Interviewer: The target is a BrnT family toxin from an unclassified Sphingobium, possibly just one domain of it: MRIEYDPSKRQKTLDARGLDFESIVMMFDRFHLIRTDERKDYGEVRYIMLGLLDERPVICVWTPRGDAIRVISMRIADDDEREIYWRELDRSR

The starting design is a minibinder of 66 residues: QEYEEAEIEVEIDGEIKKVPAKRLKNSDLPLFLADLDGKWVPVFIPKNKKSIPRKNKKGEWYVVQQ

Where do the two meet?

Designer: The binder covers a target strand running from H32 to T36, the nearby side chains F28, Y47 and W62, the turn from P64 to I69, and a helix bearing E88 and R91. All the structures and binding changes here are computed predictions, with nothing measured in a lab.

Interviewer: Each design builds on the best so far, the template. Binder L33 rests against target Y47. Could L33->A cost the binder some of its predicted grip?

Designer: Yes, the modelled grip loosens, and the template stays. No reliable pose emerges, but alanine probably leaves a gap, either against Y47 or within the binder's own sheet.

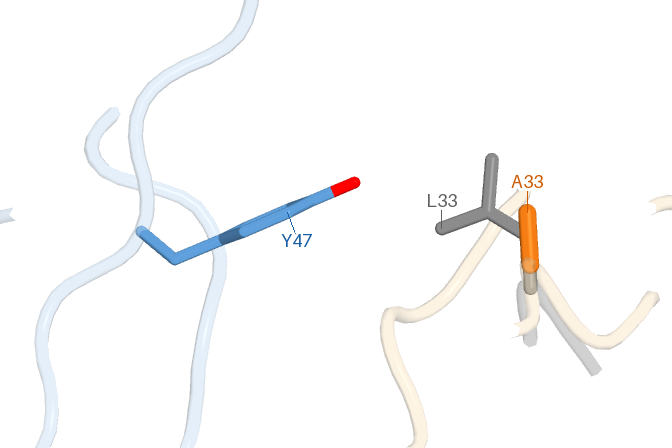
Binder L33->A beside target Y47, with the old side chain gray, the new one orange and target residues blue. Here and below, any dashes link polar atoms that lie close in one sampled model; the text counts only contacts that most of the models share.

Interviewer: Binder L31 touches target W62 and P64, and binder F44 touches target M1 and F28. After L31->I + F44->M, is binding predicted to be more or less avid?

Designer: Far less avid, it seems, so neither is kept. The binder cannot be placed with confidence. Both substitutions stay hydrophobic, suggesting that shape matters on this patch, but this design cannot separate their effects.

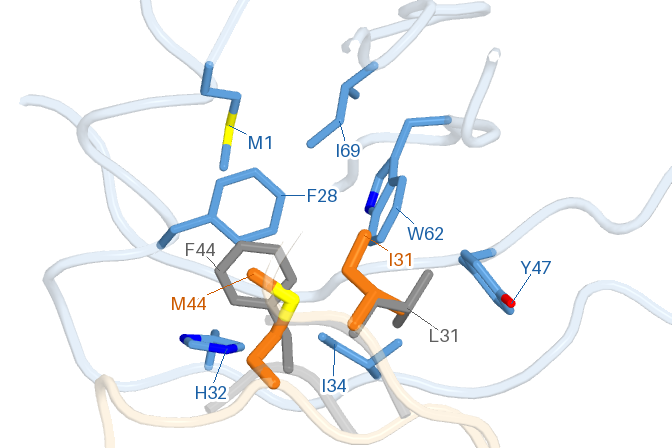
Binder L31->I + F44->M among target residues including M1, F28 and W62.

Interviewer: Binder Y62 lies against target L33 and E88 and hydrogen-bonds to that glutamate. Is Y62->F a predicted gain-of-affinity substitution?

Designer: No, computed affinity is about unchanged, and tyrosine stays. Phenylalanine loses the hydrogen bond but touches both residues, so the ring probably matters more than its hydroxyl.

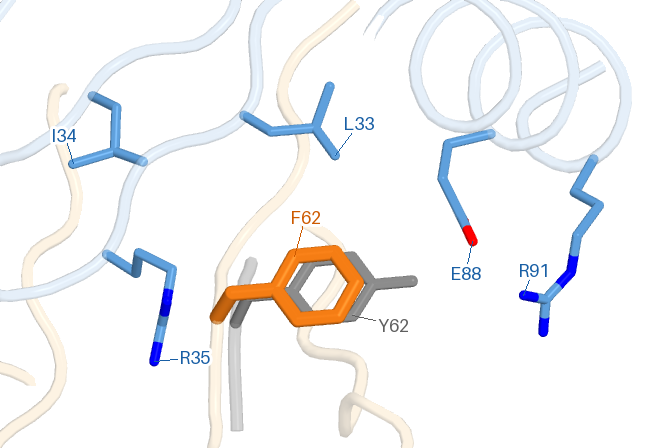
Binder Y62->F with target L33, E88 and their neighbours.

Interviewer: Binder D28 makes a backbone hydrogen bond to target D67, with their negative charges close together. Binder Q66 touches target S92 and bonds to its backbone. Is predicted binding better after D28->Y + Q66->D, or not?

Designer: Not. It's predicted to be much worse, and both are dropped. There is no dependable pose to inspect. Tyrosine might crowd the turn, or aspartate might be repelled by target E88, but neither can be singled out.

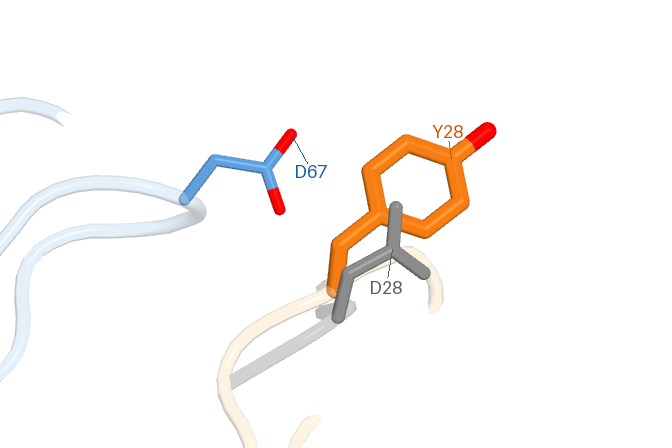
Binder D28->Y beside target D67.

Interviewer: Binder V64 sits against target F31 and L33. Could V64->R weaken the modelled grip?

Designer: Yes, the predicted grip loosens sharply, so valine remains. The resulting arrangement is uncertain. A long, charged arginine is plausibly a poor fit where a compact hydrocarbon covers two hydrophobic side chains.

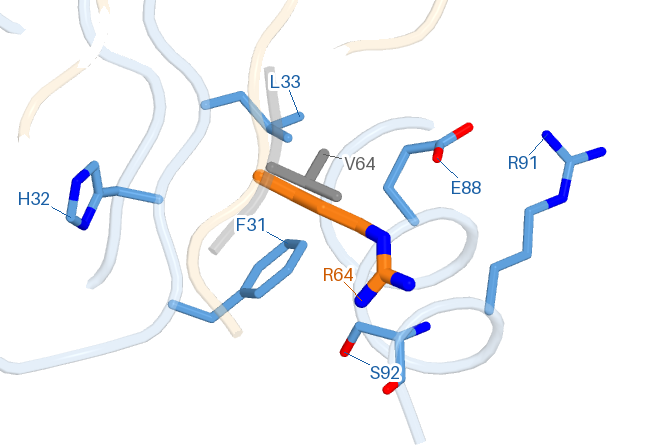
Binder V64->R with target residues including F31, L33 and R91.

Interviewer: Binder Q65 leans on target H32. After Q65->T, does the modelled binder hold on more or less avidly?

Designer: Far more avidly, by the prediction, and this becomes the template. T65 keeps the contact and adds a backbone-to-backbone hydrogen bond with H32, while binder K49 now reaches target D29. Threonine branches at its beta carbon and favors extended strands, so it probably helps this binder strand pair with the target's.

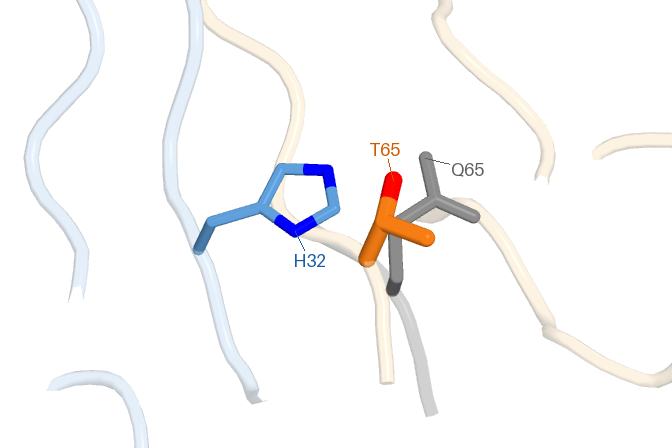
Binder Q65->T beside target H32.

Interviewer: Binder L24, in a strand, touches target P64. Does L24->I bring a gain in computed affinity?

Designer: Yes, predicted affinity improves, and I24 joins the template. It still touches P64. Binder Q1 gains hydrogen bonds to the backbone of target P64 and G66, while binder L29 loses its contact with P64. Isoleucine's different branching may seat the binder better against this turn.

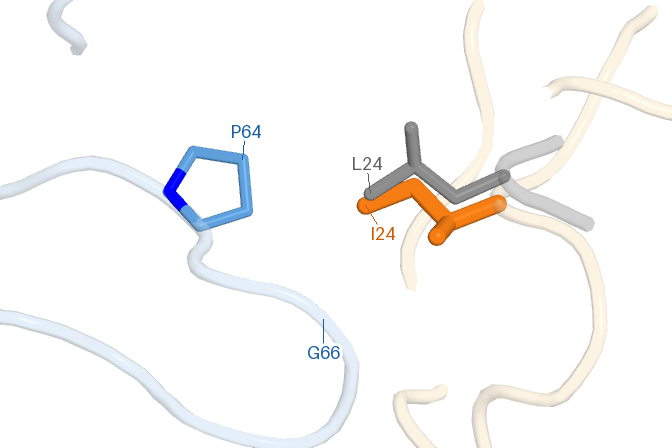
Binder L24->I with target P64 and G66.

Interviewer: In this template, binder D28 only grazes target D67, and binder I45, in a loop, has no consistent target contact. Is modelled binding better after D28->S + I45->K, or not?

Designer: Better, yes, in the prediction, and both enter the template. S28 hydrogen-bonds to D67 through backbone and side chain, while K45 finds no steady partner. Binder F44 gains a backbone hydrogen bond to target H32, and binder K49 stops resting on target D29. Replacing a negative charge with a hydroxyl beside an aspartate makes chemical sense, though the credit belongs to the pair.

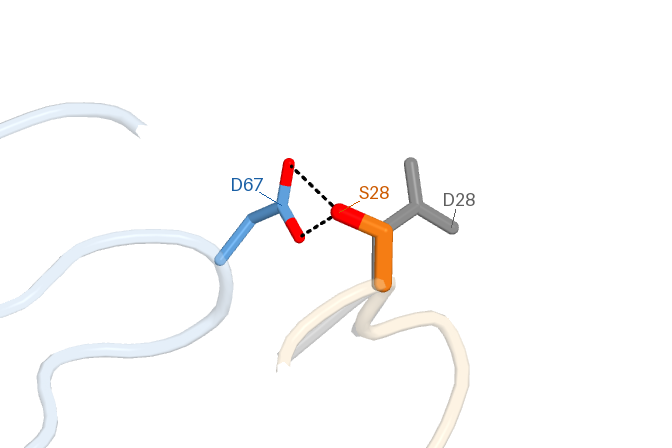
Binder D28->S beside target D67.

Interviewer: Binder V63 pairs backbone to backbone with target I34. Could V63->S cost some of the expected grip?

Designer: No, the predicted grip stays about as before, and the template keeps valine. Serine preserves the pairing. Binder F44 trades its bond to target H32 for packing against H32 and I34, and binder L33 regains a contact with target Y47 that the template lacks. Valine's bulk appears dispensable here.

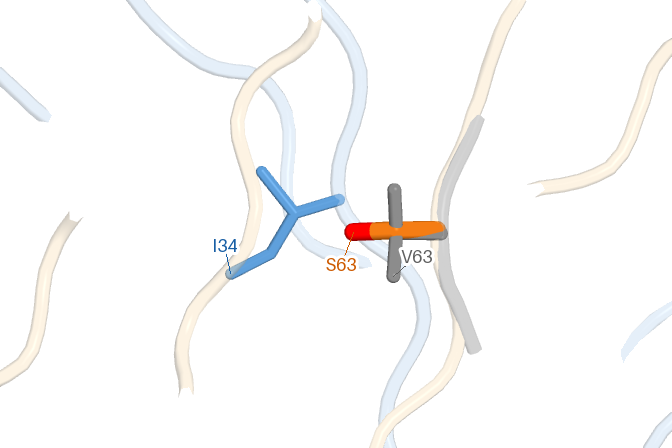
Binder V63->S beside target I34.

Interviewer: Take that same valine, paired with target I34. After V63->A, is computed binding more or less avid?

Designer: Much less avid, the prediction says, so valine stays again. Alanine loses the backbone bond and only brushes target F31, H32 and L33. Size alone is an unlikely cause, since serine is tolerated. Alanine's preference for helices over strands may unsettle the pairing, though the contacts don't explain so large a difference.

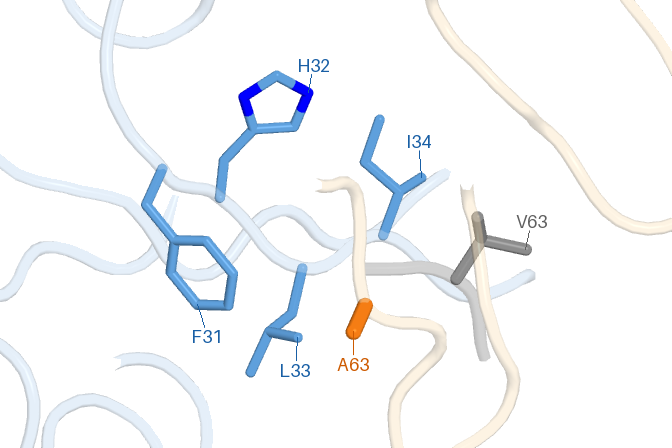
Binder V63->A with target F31, H32, L33 and I34.

Interviewer: Binder P42 nestles against target I34, R35 and Y47. Binder F44 touches target M1 and F28 and bonds to H32. Does P42->Y + F44->L raise predicted affinity?

Designer: No, it greatly reduces computed affinity, and the template stands. Y42 touches target I34, Y47 and W62 but loses R35. L44 touches target F28 and I34, giving up M1 and the H32 bond. Binder Q1 also loses its bond to target G66. Either substitution could be shifting how the sheet sits.

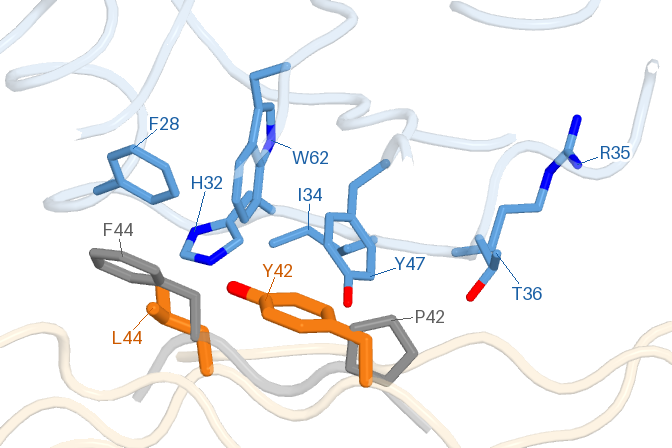
Binder P42->Y + F44->L among target residues including F28, I34, R35, Y47 and W62.

Interviewer: And if only the proline against target I34, R35 and Y47 changes? Is predicted binding better after P42->Y, or not?

Designer: Not. It's modelled as far worse, and proline stays. Tyrosine retains only the Y47 contact, and the hydrogen bonds from binder Q1 and F44 disappear. This substitution is therefore harmful by itself, probably because the large ring props apart surfaces that proline lets meet.

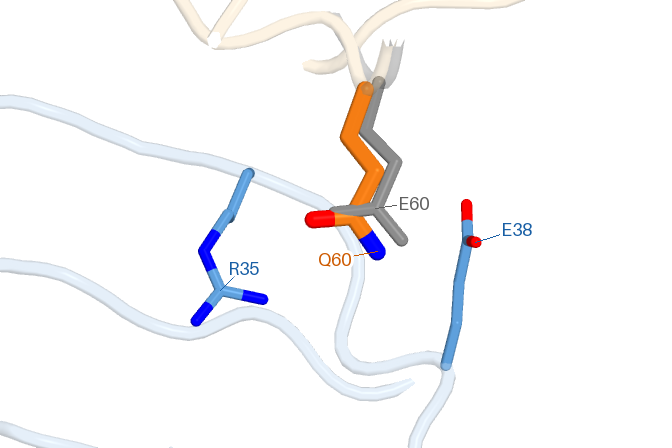
Binder E60->Q with target R35 and E38.

Interviewer: To restore the proper order, one design comes before that lone P42->Y, on the same template. Binder L36 has no lasting target contact, and binder E60 sits near the like charge of target E38. Could L36->I + E60->Q cost any modelled grip?

Designer: No, the predicted grip is about the same, and neither is adopted. I36 still has no steady partner, and Q60 just skims target R35 and E38. The repulsion is gone, but it was perhaps too weak to matter. The lone P42->Y, with its large predicted loss, follows that design.

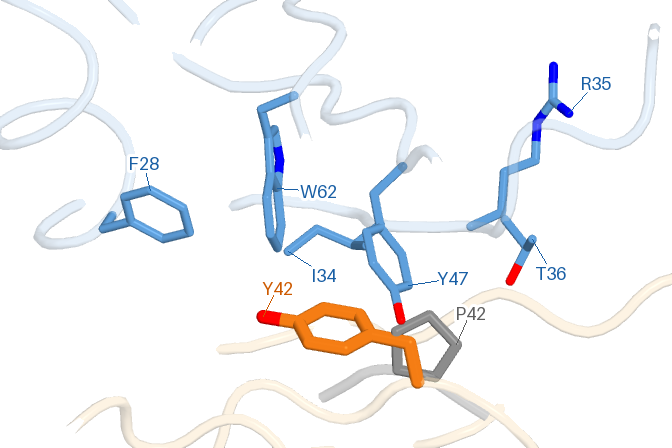
Binder P42->Y with target residues including I34, R35 and Y47.

Interviewer: Binder P42 still lies against target I34, R35 and Y47. After P42->D, is binding expected to be more or less avid?

Designer: Far less avid, it seems from the prediction, so proline remains. No trustworthy pose results. Although target R35 is nearby, aspartate probably pays heavily for burying its charge beside I34 and Y47. Together with tyrosine, it suggests this spot suits something compact and nonpolar, or proline's particular backbone shape.

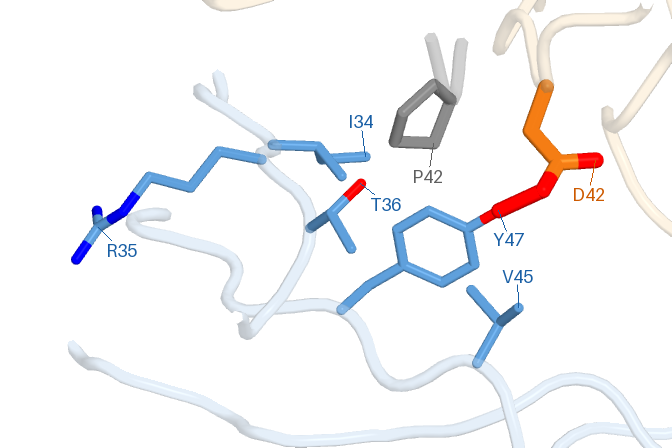
Binder P42->D with target I34, R35, T36, V45 and Y47.

Interviewer: Binder I24 now touches target P64 and G66. Is the reversal, I24->L, a predicted gain-of-affinity substitution?

Designer: No, it reduces modelled affinity, and isoleucine stays. Leucine touches only P64, while binder Q1 loses its bond to target G66 and binder F44 its bond to target H32. That agrees with the earlier comparison and suggests isoleucine helps position other parts of the binder.

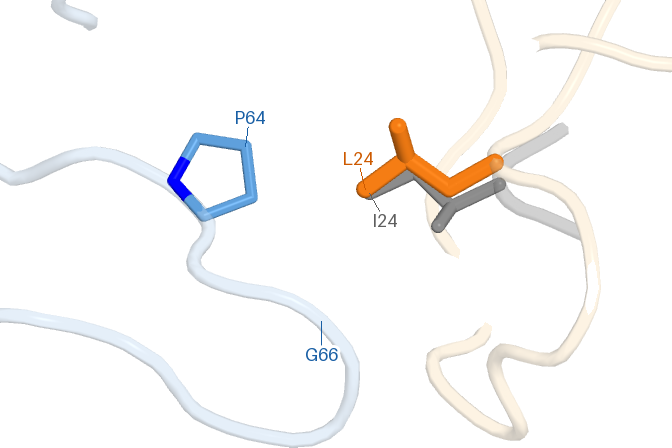
Binder I24->L with target P64 and G66.

Interviewer: Binder F44 meets target M1 and F28, with a backbone bond to H32. Is computed binding better after F44->M alone, or not?

Designer: Not better; it's predicted to be about unchanged, so phenylalanine stays. Flexible methionine keeps those contacts and also reaches target I69, while binder L29 picks up target A68. This points to L31->I, or the combination, as the trouble in the earlier pair, though the template has changed since.

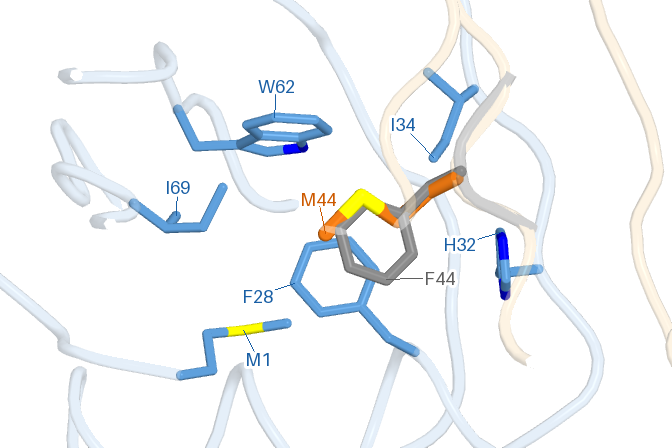
Binder F44->M with target residues including M1, F28, H32 and I69.

Interviewer: Which design is best overall?

Designer: The one carrying L24->I + D28->S + I45->K + Q65->T, predicted to bind far better than the start, with a confidently modelled interface. Its sequence is: QEYEEAEIEVEIDGEIKKVPAKRIKNSSLPLFLADLDGKWVPVFKPKNKKSIPRKNKKGEWYVVTQ

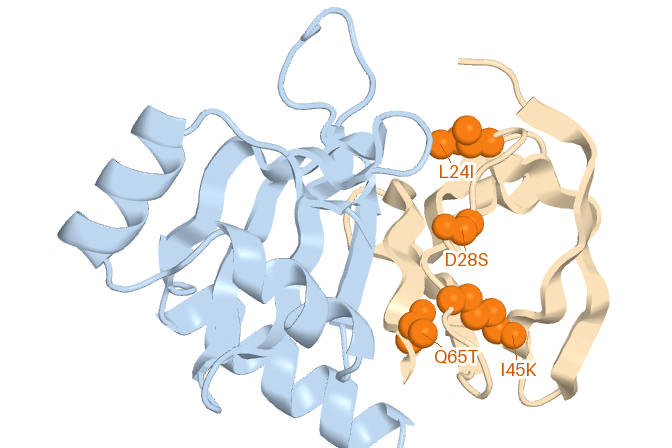
The whole final complex, with the target pale blue, the binder pale orange and side chains that differ from the start as orange spheres.

Interviewer: What does this target want from a binder?

Designer: The predictions favor a binder strand that pairs with target H32 and I34, with threonine at 65 and valine or serine at 63. Alongside, they favor hydrophobic V64 against target F31 and L33, and accept either tyrosine or phenylalanine at 62.

Across the binder's sheet, they favor proline at 42, phenylalanine or methionine at 44, and probably leucine at 31. Leucine also beats alanine at 33, even though it has no steady target contact in the final design. At the target's turn, they favor binder I24 against P64 and G66, and S28 beside D67, with the caveat that S28 arrives together with K45.

They disfavor a charged side chain such as aspartate at binder position 42 or arginine at 64, a bulky ring at 42, and alanine at 63.